# Exploring a nanobody's interface with a HicB family protein

The target is a bacterial HicB family protein: MAKDLDYYLNLNWTLIEGEDLDFEGNPYHYIEIKEIPSFAFCAKTIEKARENYKKQLKLSLMIMLEEGEEIVEPGQGDDDDEDWESLCPGG

The starting nanobody, numbered sequentially along its chain: ELQLVESGGGLVQAGGSLTVSCAASGDTFSRYLMGWSRQAPGKERELVAEIYPFGDAKYADTVKGRFTISRDNAKNTLYLQMNSLKPEDTAMYYCAAKRVGLPDAPDHWGQGTQVTVSG

Backbone model:
Amino acid sequence: MAKDLDYYLNLNWTLIEGEDLDFEGNPYHYIEIKEIPSFAFCAKTIEKARENYKKQLKLSLMIMLEEGEEIVEPGQGDDDDEDWESLCPGG
Amino acid sequence: ELQLVESGGGLVQAGGSLTVSCAASGDTFSRYLMGWSRQAPGKERELVAEIYPFGDAKYADTVKGRFTISRDNAKNTLYLQMNSLKPEDTAMYYCAAKRVGLPDAPDHWGQGTQVTVSG
Repeated sequence: MAKDLDYYLNLNWTLIEGEDLDFEGNPYHYIEIKEIPSFAFCAKTIEKARENYKKQLKLSLMIMLEEGEEIVEPGQGDDDDEDWESLCPGG
Repeated sequence: ELQLVESGGGLVQAGGSLTVSCAASGDTFSRYLMGWSRQAPGKERELVAEIYPFGDAKYADTVKGRFTISRDNAKNTLYLQMNSLKPEDTAMYYCAAKRVGLPDAPDHWGQGTQVTVSG
């Protein structure tokens, strides 16, 4: 059961949307993926970011698979308190 | 930490062409909004061009049609191809990077490379 590019593309990734200012102080919009800290996609509008980010995600996943980089899947320890809360000693 | 080193500056005749490069290391290059700024003697630094990680490029009106910004994420390198150079393009050219998704993080800057256009 090999996990290939199509497998990863169809996962339910946790998108983080935001807005920031470019070098001229003009707004741009971005999409990050919680599970892939190296990924960011940006566009002039949030609509363009949502429309186009998957093409760049596909390229990023291709490179990660080619290089054998570990890919953290959504839902693999998706519980926000899994690691931190269980590592907090009872006080 | 992202580090930026510019190269490729030099002396060129008016009407000529030159490419400057910026080598990036120390972090994931594809996370960064990249840009070129320039500063001529006695003037304020001005943005020349910027390019989003996987998206569009933008240019100052003064260089539109003559300069092309590009990036090669596989080589962690930013480029500025400068054509039809004019004496007023003479400046120190700085590579700049802004990490997408960390609005409070400081911008990164290189030390600059000098471009001098004579004639």

All structures and binding effects here come from computation, not measurement.

## Design 1

Can I order the binder with tyrosine in place of Gly35 and alanine in place of Pro103, which graze target Phe23 and Asp20 respectively, without losing binding?

No, predicted binding drops sharply. The complex cannot be modelled reliably, so contacts offer no explanation. The starting nanobody remains the baseline.

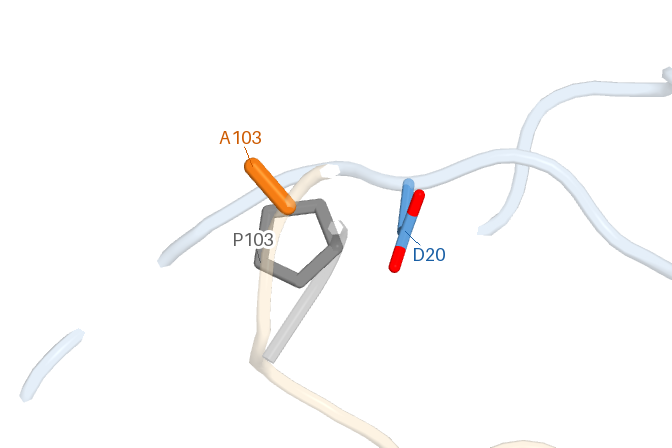
Alanine (orange) in place of Pro103 (gray), laid onto the earlier pose beside target Asp20 (blue). Throughout, dashed lines are the polar contacts of just the one model drawn; the text goes by what most predictions agree on, which may be fewer bonds.

## Design 2

Binder Asp56 has no lasting contact, and Leu102 only brushes target Asp20. How do serine in place of Asp56 and phenylalanine in place of Leu102 alter the interaction?

They leave it about the same in the prediction. Neither new side chain gains a contact, which probably explains the tolerance. Neither is kept.

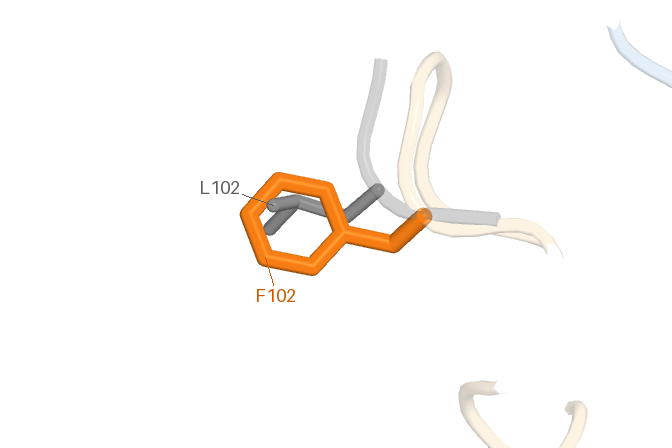
Phenylalanine in place of Leu102, with no target residue near enough to draw.

## Design 3

Binder Thr28 rests on target Ser38, and binder Phe54 on target Phe41 and Gln56. Do asparagine in place of Thr28 and glutamine in place of Phe54 weaken or strengthen binding?

They greatly strengthen predicted binding, and both enter the baseline. Each retains the old contacts, while Gln54 also meets target Cys42 and hydrogen-bonds to its backbone. That bond, which phenylalanine's ring cannot form, is a plausible cause, though neither swap is tested alone.

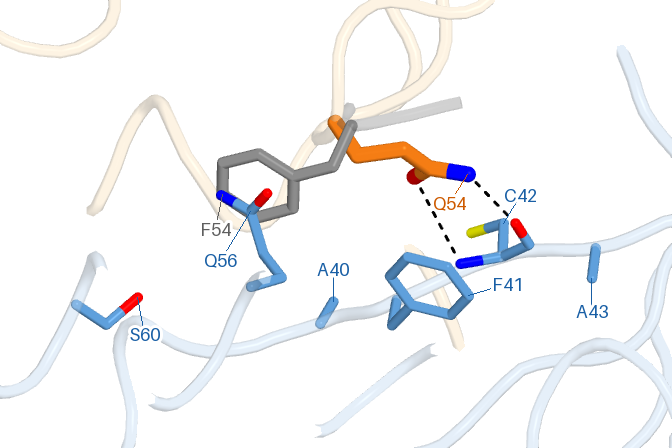
Glutamine in place of Phe54, near target Phe41, Cys42 and Gln56.

## Design 4

Binder Lys98 lies against target Asp22 and Phe23, while Leu102 skims target Asp20. With phenylalanine in place of Lys98 and glycine in place of Leu102, does the binder gain or lose affinity?

It loses much of its computed affinity, and both swaps are dropped. No dependable arrangement emerges, so blaming the lost positive charge or a floppier loop is guesswork.

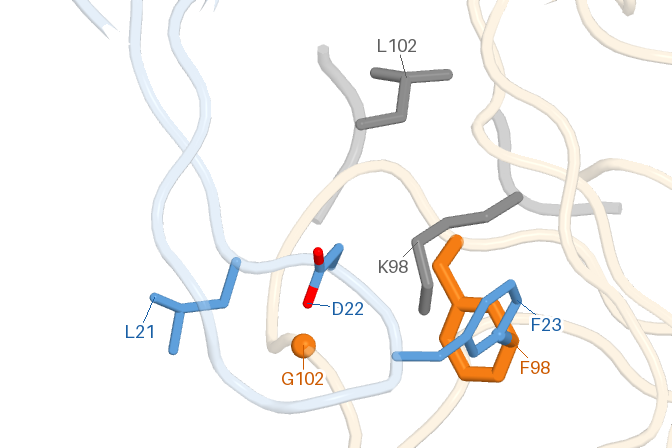
Phenylalanine in place of Lys98 and glycine in place of Leu102, with target Leu21, Asp22 and Phe23.

## Design 5

Binder Arg31 forms a salt bridge with target Glu32 and a hydrogen bond to the backbone of target Pro37. Will a variant with isoleucine in place of Arg31 bind worse?

No, it is expected to bind about equally. Ile31 touches target Ser38 and Ala40, and binder Arg99 takes over the salt bridge, perhaps compensating. The baseline keeps arginine.

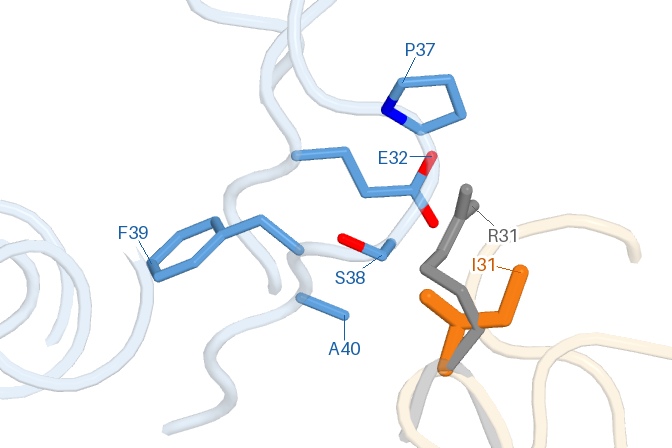
Isoleucine in place of Arg31, near target Glu32, Pro37, Ser38 and Ala40.

## Design 6

Binder Pro53 nestles against target Ala40 and Cys42, whereas Leu102 hardly reaches target Asp20. With glutamate in place of Pro53 and isoleucine in place of Leu102, does the binder hold on more or less tightly?

Far less tightly, the prediction suggests, so neither is kept. Glu53 touches target Phe41 instead, and binder Gln54 trades its bond to the target backbone for one to target Gln56. A flexible, charged residue may fit poorly here, although the swaps' effects cannot be separated.

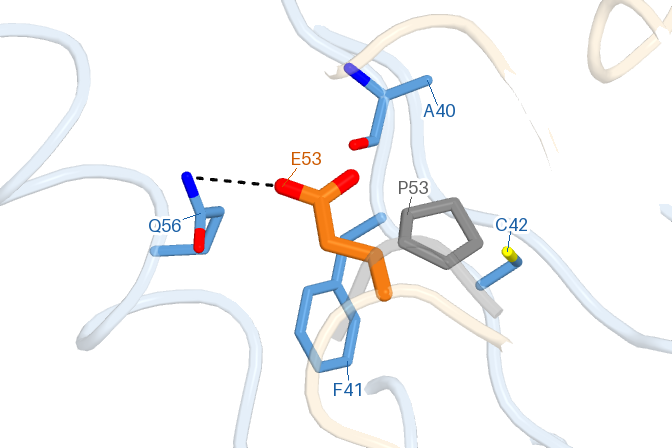
Glutamate in place of Pro53, with the old binder laid onto the new pose near target Ala40, Phe41 and Cys42.

## Design 7

Binder Tyr52 hydrogen-bonds to target Asp22 and leans on target Tyr28 and Cys42; binder Lys58 pairs with the same aspartate. Can I order phenylalanine in place of Tyr52 and asparagine in place of Lys58 without losing binding?

Yes, predicted binding holds steady, though the baseline stays. Both polar links disappear, but Phe52 still meets target Tyr28 and Cys42, suggesting that the ring matters more than the hydroxyl.

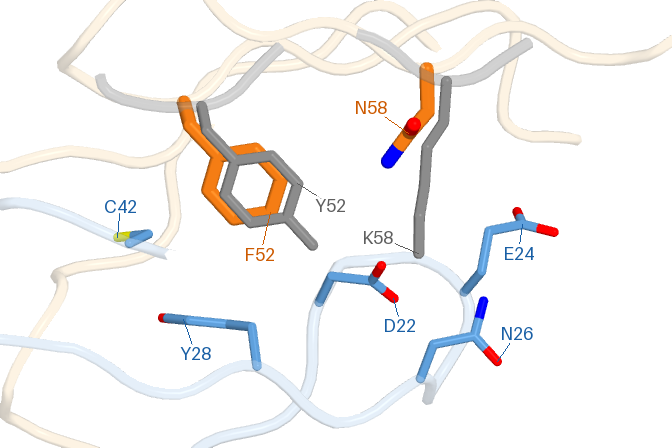
Phenylalanine in place of Tyr52 and asparagine in place of Lys58, near target Asp22, Tyr28 and Cys42.

## Design 8

Binder Val100 sits against target Tyr30, Ala40 and Cys42. How does tryptophan in place of Val100 alter the interaction?

The modelled interaction is greatly diminished, so valine stays. Trp100 reaches target Asp20 but leaves Ala40, and binder Asn28, Arg31 and Gln54 lose packing contacts. The bulky ring probably pries the neighbouring surfaces apart.

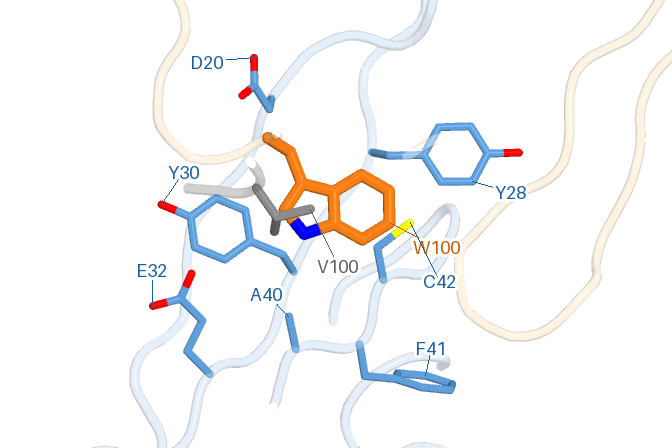
Tryptophan in place of Val100, near target Asp20, Tyr30, Ala40 and Cys42.

## Design 9

Binder Asp107 only grazes target Phe23. Does methionine in place of Asp107 weaken or strengthen binding?

Neither; computed binding is steady, and the swap is set aside. Met107 settles against that ring and binder Lys98 bonds to the backbone of target Leu21, but binder Tyr52 releases target Asp22. Gains and losses may cancel.

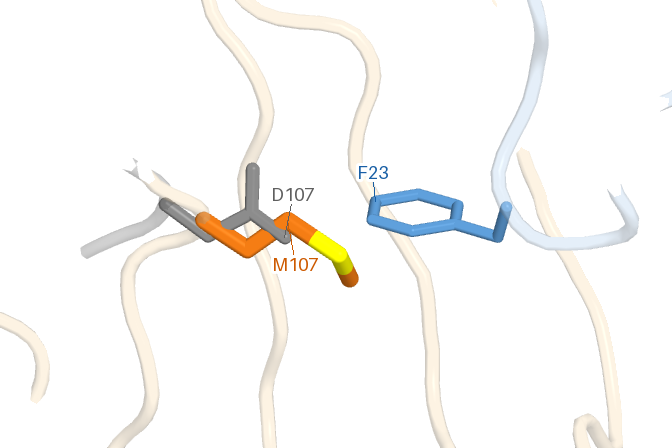
Methionine in place of Asp107, beside target Phe23.

## Design 10

Binder Ala96 lies against target Phe23. Does the variant with phenylalanine in place of Ala96 gain or lose affinity?

It suffers a large predicted loss, so alanine stays. Phe96 still touches target Phe23, but the binder shifts, and its Arg31 and Tyr52 lose contacts. There seems to be too little room for another ring.

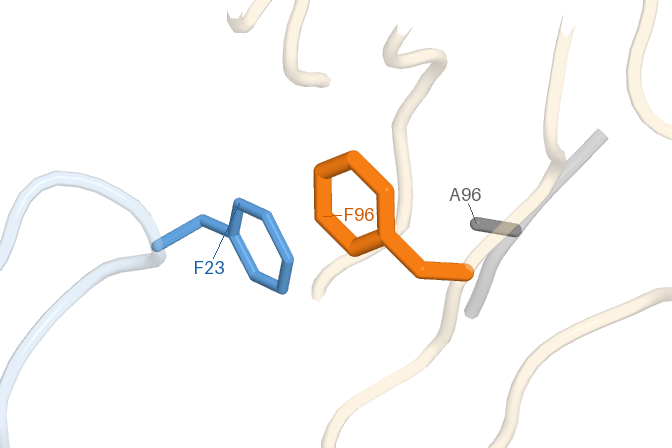
Phenylalanine in place of Ala96, beside target Phe23.

## Design 11

Binder Leu102 makes only glancing contact with target Asp20. Will a variant with arginine in place of Leu102 bind worse?

No, it is predicted to bind better, and it becomes the baseline. The backbone of Arg102 hydrogen-bonds to target Asp20, while its side chain takes over the salt bridge to target Glu32 from binder Arg31. A long, positive side chain likely anchors this loop to the acidic surface.

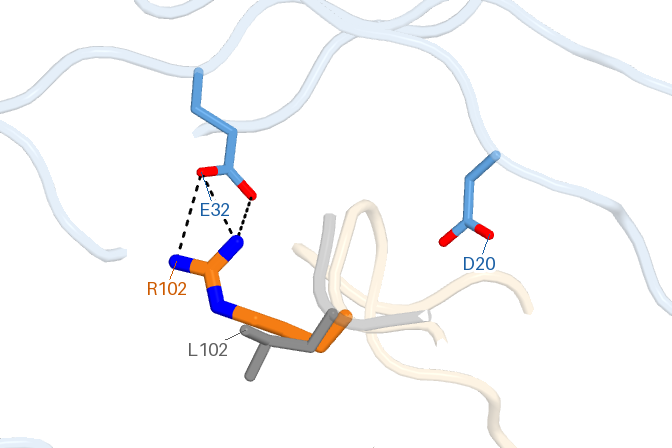
Arginine in place of Leu102, with target Asp20 and Glu32.

## Design 12

Binder Tyr52 touches target Asp22, Tyr28 and Cys42. With leucine in place of Tyr52, does the binder hold on more or less tightly?

Less tightly, as modelled, so tyrosine stays. Leu52 reaches only target Cys42. Since phenylalanine is tolerated in design 7, lost aromatic contact with target Tyr28 is the likelier cause than the missing hydrogen bond.

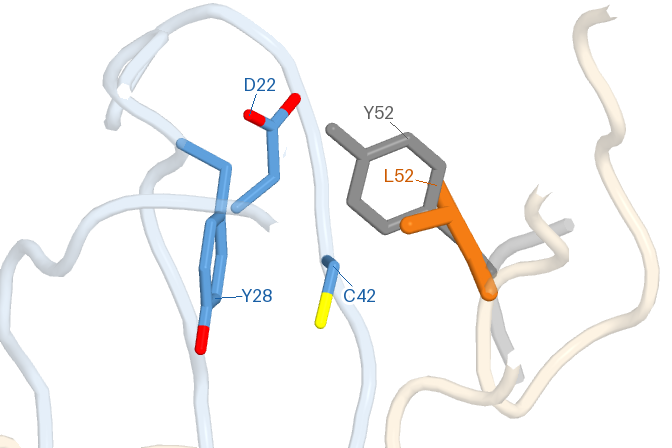
Leucine in place of Tyr52, near target Asp22, Tyr28 and Cys42.

## Design 13

Binder Asn28 touches target Ser38, and binder Gln54 bonds to the backbone of target Cys42. Can I order proline in place of Asn28 and phenylalanine in place of Gln54 without losing binding?

No, binding is expected to fall steeply, and the baseline stands. Pro28 keeps its neighbour, but the Cys42 bond vanishes, as does binder Arg102's bond to target Asp20. This again suggests that glutamine matters, without isolating it.

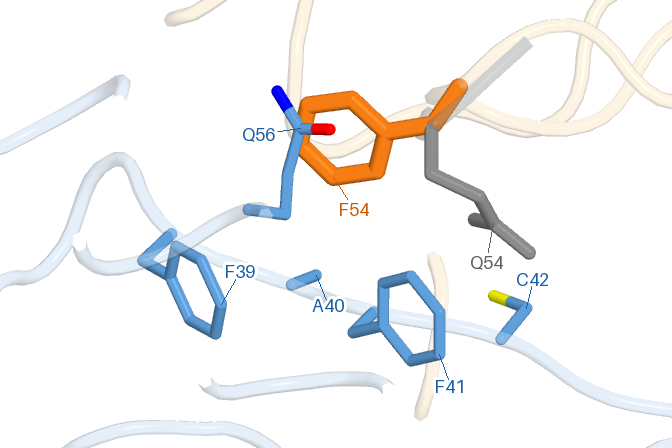
Phenylalanine in place of Gln54, near target Phe41, Cys42 and Gln56.

## Design 14

Binder Leu33 and Glu50 both touch target Asp22 and Phe23. Glu50 also hydrogen-bonds to that phenylalanine's backbone, despite the like charges of target Asp22 and Glu24 nearby. How do tyrosine in place of Leu33 and lysine in place of Glu50 alter the interaction?

The predicted interaction is much diminished, and neither is kept. Tyr33 adds contact with target Tyr28, and Lys50 pairs with both acids. However, the backbone bond is lost, and binder Tyr52 and Lys58 lose their bonds to target Asp22. Better charge matching apparently cannot repay the disrupted network, whichever swap disrupts it.

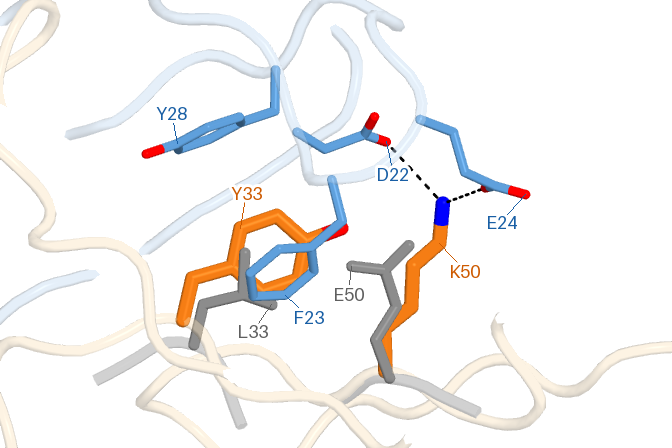
Lysine in place of Glu50 and tyrosine in place of Leu33, near target Asp22, Phe23, Glu24 and Tyr28.

## Design 15

Binder Gly35 scarcely meets target Phe23. Does arginine in place of Gly35 weaken or strengthen binding?

It weakens computed binding, so glycine stays. Arg35 contacts target Phe23 and forms a salt bridge with target Glu24, but binder Leu47 and Tyr52 lose packing. Crowding is plausible, and would also fit the tyrosine in design 1.

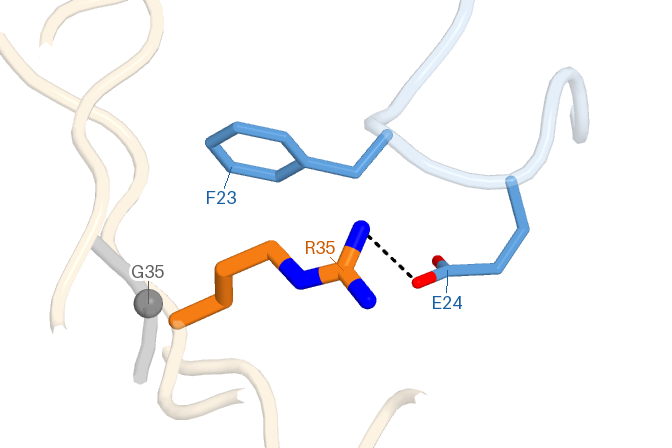
Arginine in place of Gly35, beside target Phe23 and Glu24.

## Design 16

Binder Tyr52 meets target Asp22, Tyr28 and Cys42, and binder Lys98 flanks target Asp22 and Phe23. With isoleucine in place of Tyr52 and glutamate in place of Lys98, is affinity gained or lost?

Much of the predicted affinity is lost, and the baseline holds. Ile52 retains only target Cys42, Glu98 brings negative charge near target Asp20, and binder Arg102 loses its bond to that aspartate. Lost packing and repulsion may both contribute.

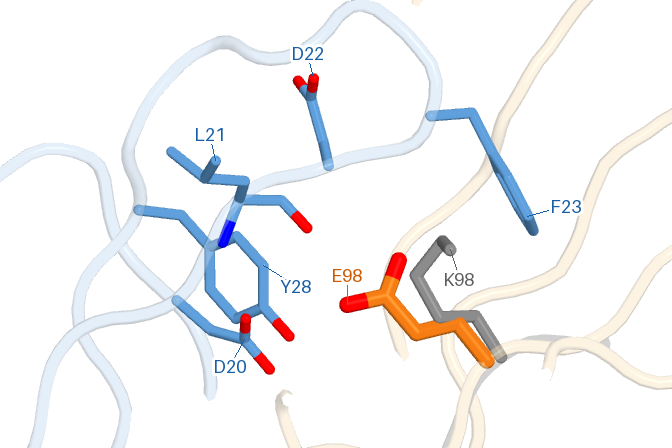
Glutamate in place of Lys98, near target Asp20, Asp22 and Phe23.

## Design 17

Binder Tyr52 and Gln54 both rest on target Cys42, among other neighbours. With glycine in place of Tyr52 and asparagine in place of Gln54, does the binder hold on more or less tightly?

Far less tightly in the prediction, so neither is kept. Asn54 preserves the bond to the target backbone but no longer packs against Cys42, and Gly52 makes no lasting contact. The missing ring is a likely contributor, though the shorter amide may share the blame.

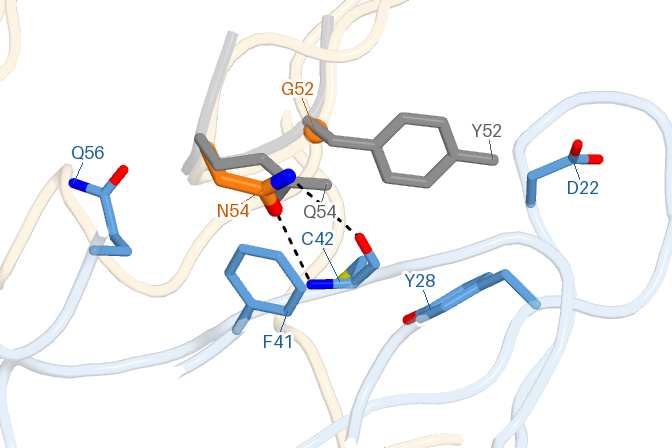
Asparagine in place of Gln54 and glycine in place of Tyr52, near target Asp22, Tyr28, Phe41 and Cys42.

## What this target wants

Design 11 is the best overall, with predicted binding far above the start. It carries asparagine in place of Thr28, glutamine in place of Phe54 and arginine in place of Leu102.

Its sequence: ELQLVESGGGLVQAGGSLTVSCAASGDNFSRYLMGWSRQAPGKERELVAEIYPQGDAKYADTVKGRFTISRDNAKNTLYLQMNSLKPEDTAMYYCAAKRVGRPDAPDHWGQGTQVTVSG

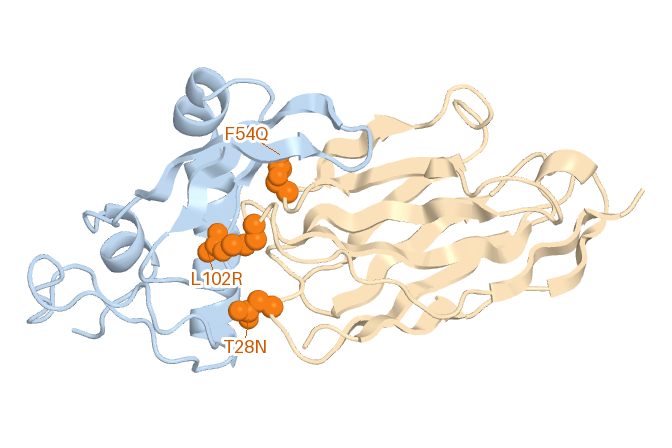
The final complex, with the target pale blue, the binder pale orange and the changed side chains as orange spheres.

The predictions favor an aromatic ring at binder position 52 against target Tyr28, a compact valine at 100 against target Tyr30 and Ala40, and arginine at 102 beside target Asp20 and Glu32. With less certainty, because the evidence comes from paired swaps, they favor the binder's Pro53 and Gln54 at target Cys42, and its Leu33, Glu50 and Lys98 around target Asp22 and Phe23. Binder positions 31, 56, 58 and 107 tolerate the replacements tried.

They disfavor bulk at binder positions 35 and 96, where glycine and alanine seem to leave room for target Phe23, as well as a large ring at 100 and new salt bridges that come at the expense of existing packing or backbone hydrogen bonds.